# Reshaping a minibinder's interface with PssE

The binder covered a mostly helical surface of PssE from Altererythrobacter, where a hydrophobic patch lay beside several basic side chains and a second nonpolar stretch ran along the C-terminal helix.

Target sequence: MILVTVGTQLPFDRLVQAMDAIQPGLGIEVIAQNWTGSYQPQNIAVQERFGPAEFEQLARHAALIVAHAGIGSVLTARRLGKPIVLMPRTAGFGEHRSDHQLATARKLVGKPGVFIAMDEAELPGAIAKGLAAGDISTAENRGARQLVDAVAEFIHEGGTR

Starting binder: MTKKEKSFMKRLRGFQKIADENGGKLSRENEKRFIDLRNEVFSYVDEQGSDELFEAVLRFFTQ

Computed backbone of the complex, before any changes:
Amino acid sequence: MILVTVGTQLPFDRLVQAMDAIQPGLGIEVIAQNWTGSYQPQNIAVQERFGPAEFEQLARHAALIVAHAGIGSVLTARRLGKPIVLMPRTAGFGEHRSDHQLATARKLVGKPGVFIAMDEAELPGAIAKGLAAGDISTAENRGARQLVDAVAEFIHEGGTR
Amino acid sequence: MTKKEKSFMKRLRGFQKIADENGGKLSRENEKRFIDLRNEVFSYVDEQGSDELFEAVLRFFTQ
């Protein structure tokens, strides 16, 4: 399955709608966490949010994570050794106050297991690359600090709950 | 990094030091404070944080 997350700060209907349109050609189950988004998908399952344990289980079983370009999503993918496709929000679509996520995405180009789709037209190619890459080596092989490991279980979304 | 951003990292490292001194654990109260700080830092990074802060936070949580 593919897990889509938009975080818990802002909706991102452009991403959810794009994944809905792409899903029939993929033939892979897609589950999206869409926050306060209003788009009603035809081909994918959506839920506003998942509890921490449920999100962890979905991410752990995912073949690919597709997300907004947020640091929480990147950290989740790295911790779990999952490939991730990032699509940045843009100010031009009213999705963010600035193009800060575009800058974040550019910073991540070339990092292991990270694939960038600058817009929805690039999503199919980035998804294909992410699925082909498979799981990657993670911080588990680096002897991470105990606090970081213990608290990392709760790092899967921004915002309160 | 700005003064605010340096303070974020100092506060994150402060919780790491407390946990290191206590078998990798935080008290229930300090765990809530750490989670609140983490959420604040992630929101700041995603909305306006410098490239230096992004890398510092990424490194802190993946080292």

All structures and outcomes here came from a prediction model, and real binding may differ. Each mutant was compared with the parent, the best design up to that point. Below, residues numbered up to 63 are the binder's, and higher numbers are the target's.

At the start, F42 in binder helix 2 and F54, V57, L58 and F61 in helix 3 covered the patch around target I71 and L75. Helix 1 and the following loop rested against target L147.

## Helices 2 and 3 over I71 and L75

With E47->D, Q48->N and F61->W, the binder was predicted to bind less avidly. The shortened side chains at the end of helix 2 formed hydrogen bonds to H96 and R97, while W61 kept L75 and reached V148. These added contacts did not explain the decline, and the parent stayed.

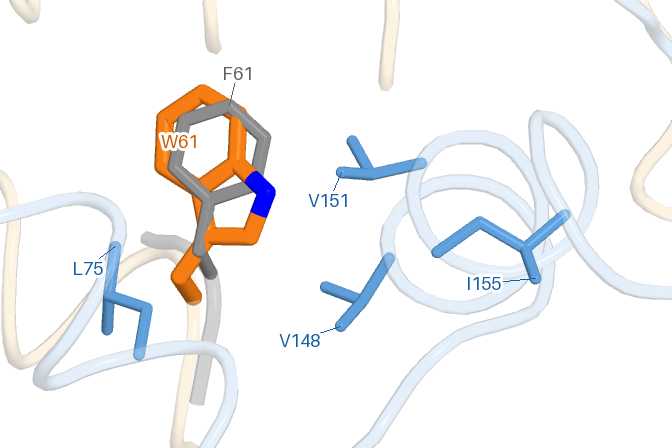
F61->W near target L75 and V148, with the old side chain gray, the new one orange and target residues blue. Each close-up shows one of several predicted models, with close polar atoms joined by dashes; the text counts only contacts that most of the models share.

The verdict on F15->V, E47->A and F54->N was strongly detrimental to predicted binding. The model could no longer place the binder reliably. F15 and E47 had only grazed the target, but F54 had lain against I71, T104, K107 and L108, so replacing its ring with a small polar amide was the likeliest cause.

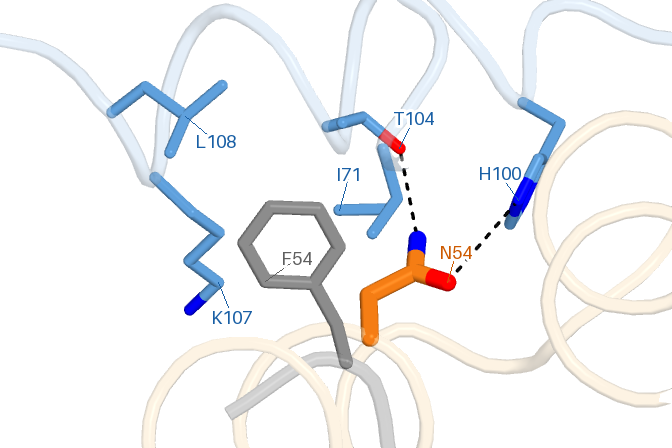
F54->N beside target I71, T104, K107 and L108.

K25->R, V45->A and L58->Y were expected to improve binding. Y58 kept leucine's contact with L75 and traded R78 for K111, plausibly because a tyrosine can span both a nonpolar patch and its charged rim. A45 left I71 but retained its backbone hydrogen bond to H100, and loop residue R25 brushed A150. The binder shifted, and E47 gained a hydrogen bond to H96. All three mutations passed into the new parent.

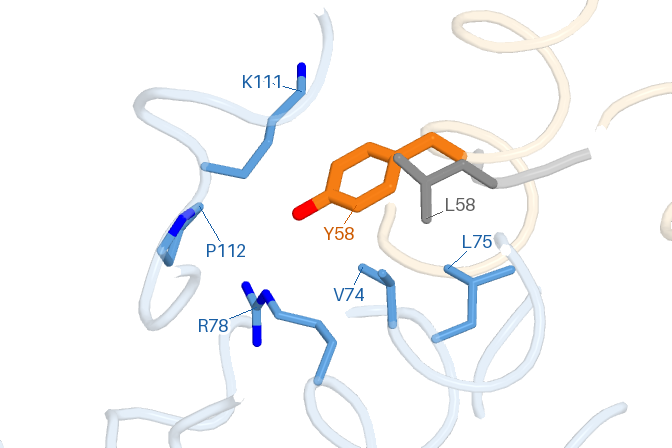
L58->Y among target L75, R78 and K111.

The sequence containing R28->V and Y58->Q bound far more loosely in the prediction. No dependable pose emerged. R28 in helix 2 had leaned on F154, and Y58 on L75 and K111, so the mutant may have weakened two separate footholds at once.

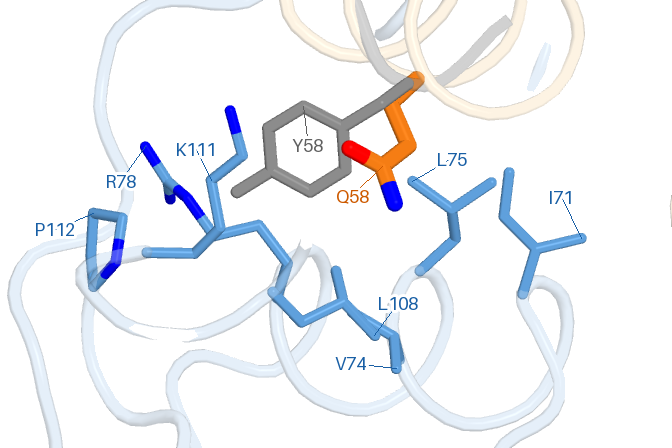
Y58->Q laid onto the parent's pose, near target L75, R78 and K111.

With R25->Y and Y58->M, modelled binding was less avid. Y25 met E153, and M58 settled against I71, V74 and L75 but lost K111. The E55 salt bridge to K111 and the E47 hydrogen bond to H96 also disappeared. Methionine suited the hydrophobic patch, but perhaps supported its rim less well than tyrosine.

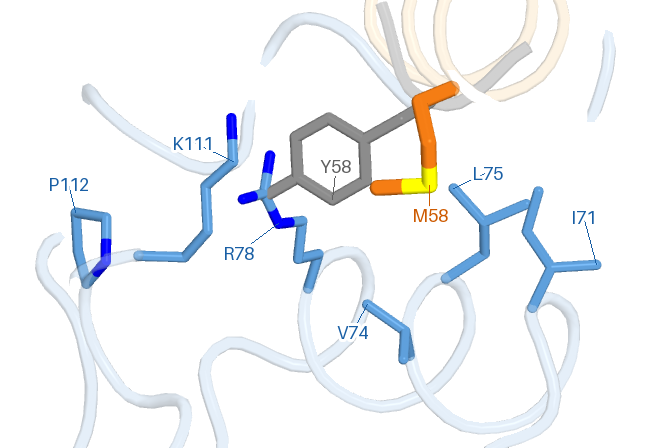
Y58->M near target I71, V74, L75 and K111.

The F42->Y and L53->F mutant was judged beneficial for predicted binding. Y42 covered I71, G72 and L75 just as phenylalanine had, and position 53 in helix 3 had no lasting target contact before or after. The effect may have been indirect: the binder shifted, D46 gained contact with I71 and a hydrogen bond to T104, and E47 left H96 while replacing A45 as the backbone partner of H100. This mutant became the parent.

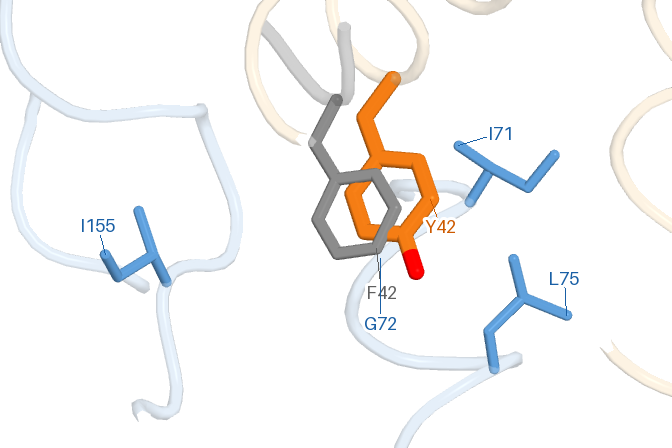
F42->Y against target I71, G72 and L75.

## The L147 flank and the central patch

Q16->E and F34->W were expected to leave binding about as it was. Position 16 in helix 1 merely exchanged a glancing contact with L147 for one with G143. W34 in helix 2 still rested on L147, suggesting room for a larger ring, while Q63 lost a backbone hydrogen bond to G143. The parent was retained.

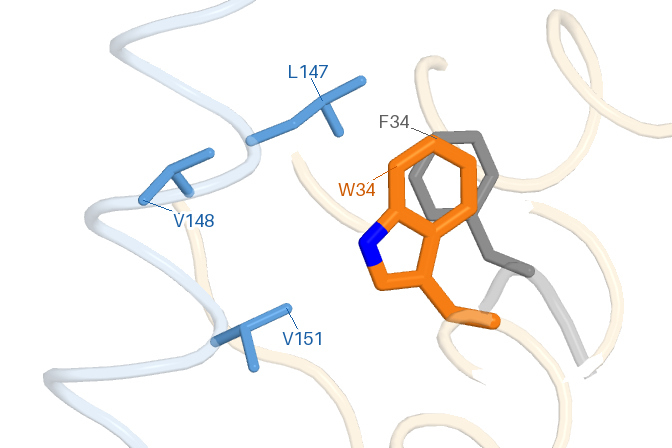
F34->W beside target L147, V148 and V151.

The sequence containing Y42->N and D46->N was predicted to bind much more loosely. N42 touched only I71, giving up G72 and L75. N46 preserved the hydrogen bond to the I71 backbone, but exchanged its bonds to T104 for a backbone bond to H100. Uncovering the hydrophobic patch probably hurt, although removing the aspartate's charge could also have contributed.

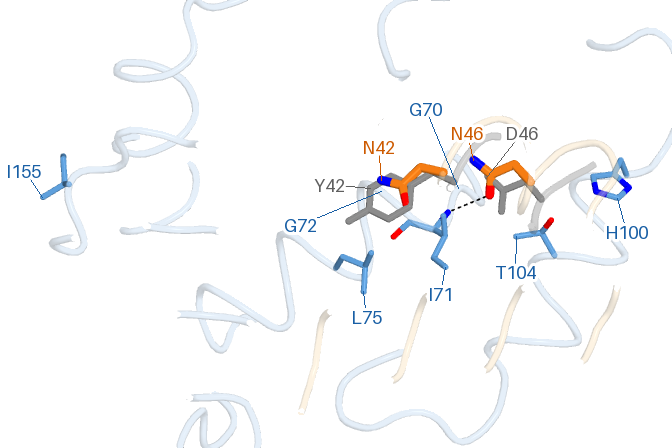
Y42->N and D46->N near target G70, I71, L75 and T104.

With Q16->F and E47->V, the binder was computed to bind much as before. F16 lay against A144 and L147, and V47 touched H100 in place of a backbone hydrogen bond. I35 reached F154 and R38 bonded to the V151 backbone, while Q63 lost G143. Extra nonpolar contact at these edges brought no net gain, so neither mutation was kept.

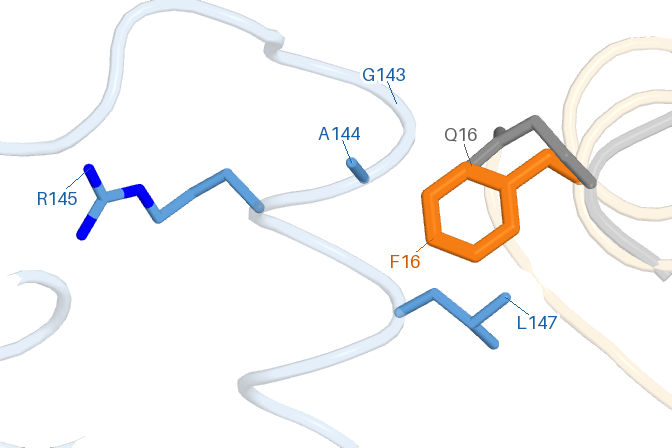
Q16->F near target A144 and L147.

For E31->F and F54->Y, the predicted verdict was detrimental. F31 in helix 2 extended from V151 to F154 and H156, but Y54 lost K107, the pose moved, and D46 lost a hydrogen bond to T104. The added hydroxyl may have fitted poorly at 54, or the ring at 31 may have displaced the binder.

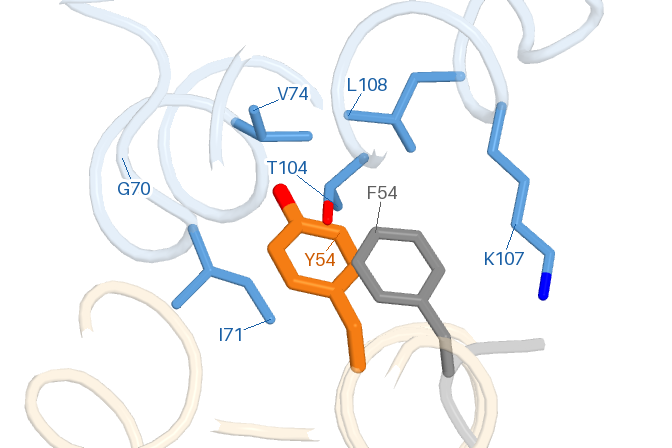
F54->Y among target I71, T104, K107 and L108.

F34->Q and Y58->V were expected to weaken binding severely. The model found no trustworthy placement. F34 had covered L147, while Y58 had contacted L75 and K111 and hydrogen-bonded to R78. A polar glutamine and a short valine probably could not replace those rings.

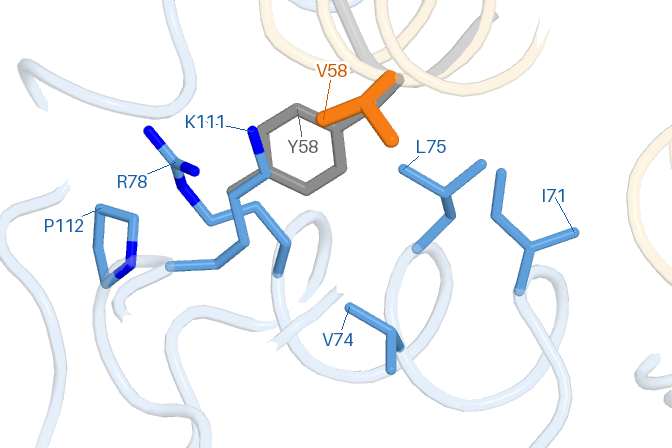
Y58->V laid onto the parent's pose, near target L75, R78 and K111.

The sequence containing F54->V and V57->F bound far more loosely in the model. V54 retained only K107, abandoning I71, T104 and L108. F57 added L75 to its I71 contact, but Y42 lost L75 and D46 lost I71. Moving the ring one helical turn apparently could not replace what it did at 54.

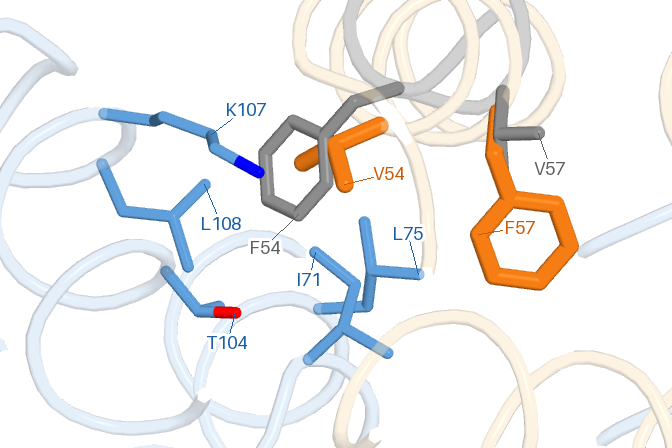
F54->V and V57->F near target I71, L75, K107 and L108.

With A19->L and F61->S, the binder was expected to bind less avidly. L19 in helix 1 made fuller contact with L147, and S61 still touched L75. The contacts alone offered no explanation, though serine would bury much less nonpolar surface than phenylalanine.

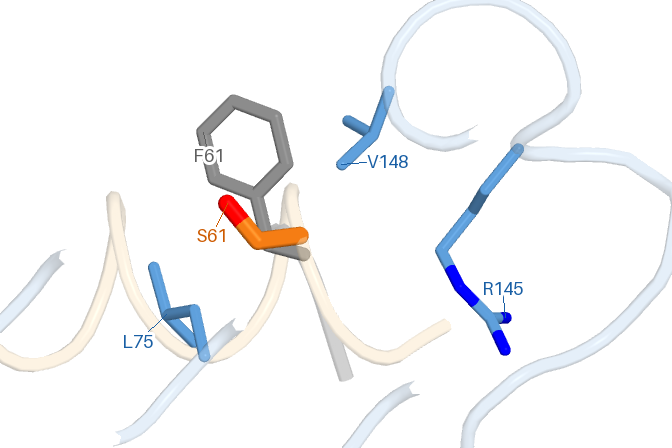
F61->S near target L75, R145 and V148.

## The target's C-terminal helix and the interface rim

The computed verdict on L12->M and E31->V was beneficial. M12 in helix 1, previously clear of the target, only skimmed L147. E31 had touched V151 alone, whereas V31 nestled against A150, V151 and F154, a surface likely to prefer a small hydrophobe to a carboxylate. F15 settled onto L147, and R28 contacted F154 and formed a salt bridge with E157. Although hydrogen bonds from D46 to T104 and Q63 to G143 were lost, both mutations were carried forward.

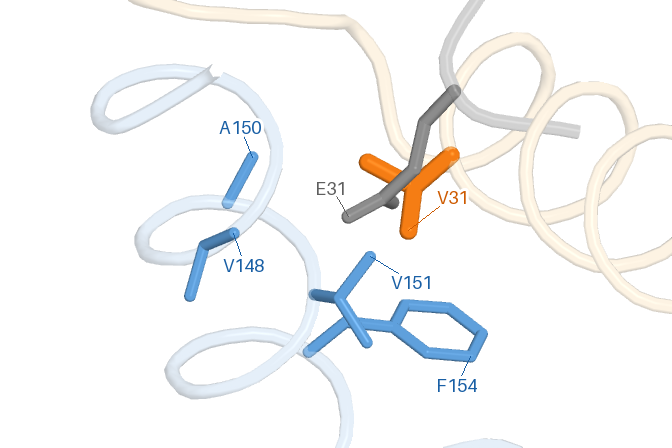
E31->V against target A150, V151 and F154.

F34->Y and G49->W were expected to weaken binding sharply. F34 had covered L147 and V151, but Y34 held neither, and V31 lost A150. W49, in the loop between helices 2 and 3, only grazed H100, T104 and K107. The hydroxyl may have been unwelcome on the nonpolar surface, or the loop may have needed glycine's flexibility.

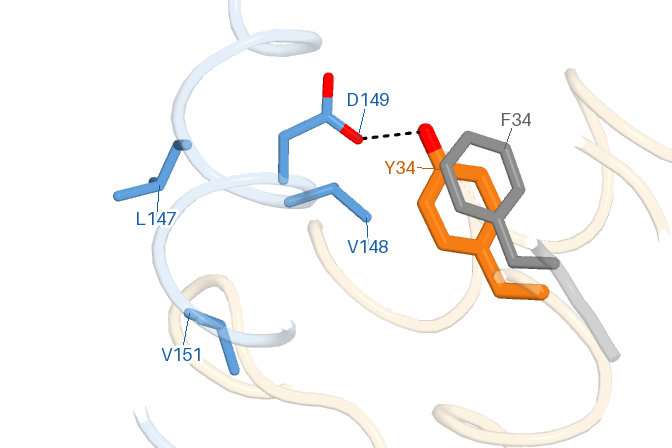
F34->Y near target L147 and V151.

The sequence containing E55->P and F61->L was predicted to bind far more loosely. L61 still met L75, but P55 lost the salt bridge to K111, and D51 and F54 no longer packed against K107. Proline lacks a backbone NH and may have distorted helix 3, in addition to removing a useful charge.

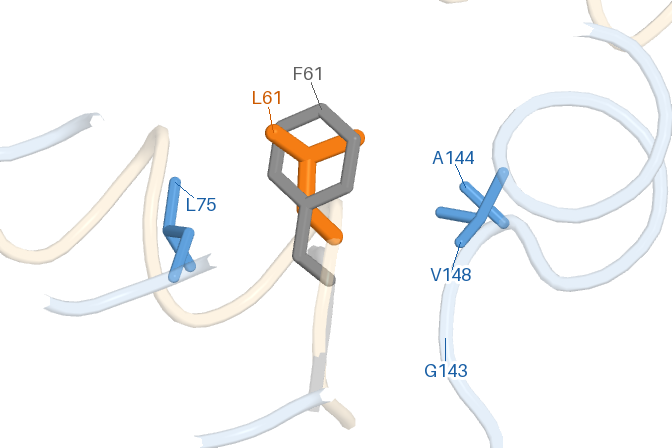
F61->L near target L75, A144 and V148.

With F15->D, R28->Y and Y42->R, modelled binding was far less avid. D15 left L147, Y28 lost F154 and E157, and R42 kept I71 and L75 but not G72. The binder moved, also pulling L26 and V31 off the C-terminal helix. Placing charges on nonpolar surfaces while deleting a salt bridge offered several possible causes.

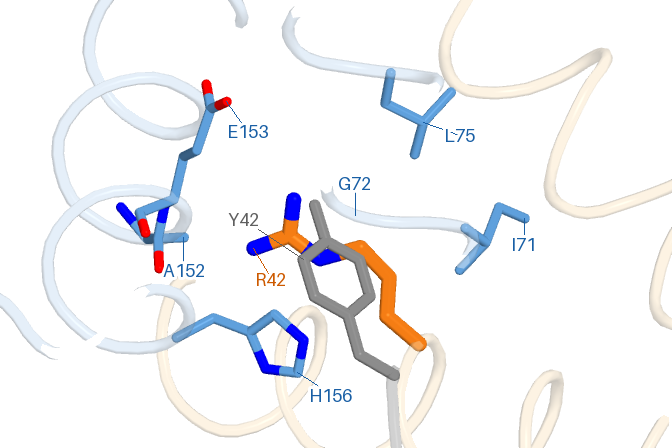
Y42->R near target I71, G72 and L75.

The predicted verdict on G49->H and F61->R was strongly detrimental. H49 made no stable target contact. R61 left L75 and only brushed residues from E140 to V148, while F60 lost its packing and backbone hydrogen bond with A144. New contacts from Q48 to H100, A103 and T104 did not compensate. Arginine likely suited the L75 patch poorly, though this mutant also replaced the loop glycine.

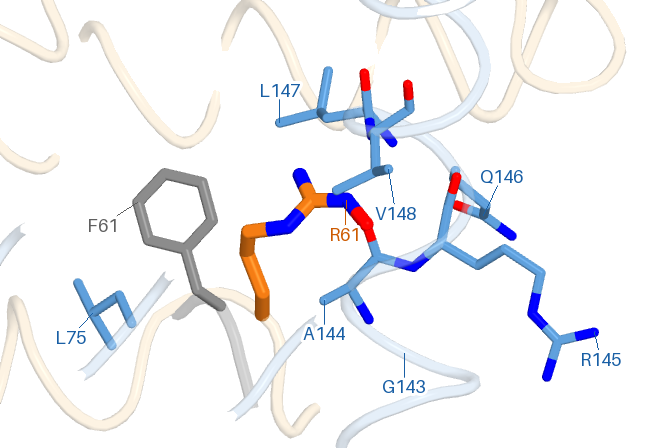
G49->H was paired with F61->R, which is shown near target L75, A144 and V148.

## What the PssE surface favored

The best design carried L12->M, K25->R, E31->V, F42->Y, V45->A, L53->F and L58->Y. It had a confidently modelled interface and was predicted to bind far better than the starting binder.

Final binder: MTKKEKSFMKRMRGFQKIADENGGRLSRENVKRFIDLRNEVYSYADEQGSDEFFEAVYRFFTQ

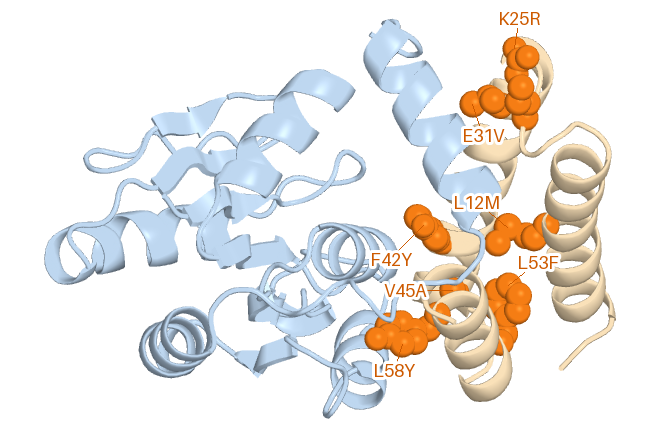
The final complex, with the target pale blue, the binder pale orange and side chains differing from the start as orange spheres.

Because mutations always came in groups, individual preferences remained inferences. The predictions favored aromatic cover over the target's I71 and L75 patch: tyrosine at binder positions 42 and 58, and phenylalanine at 54 and 61. Every mutant that replaced F54, F61 or an established Y58 fared worse.

Along the target's C-terminal helix, they favored a compact hydrophobe at 31, a nonpolar ring at 34, and F15 against L147. Around these patches, the favored design placed complementary charges, with R28 facing E157, D51 facing K107 and E55 facing K111, while D46 hydrogen-bonded to the I71 backbone. Positions 16 and 47 appeared more tolerant.

The predictions argued against small or charged replacements for the central rings, proline within helix 3, and bulky residues in place of G49. Added contacts at the edges did not reliably make up for disturbing the hydrophobic center.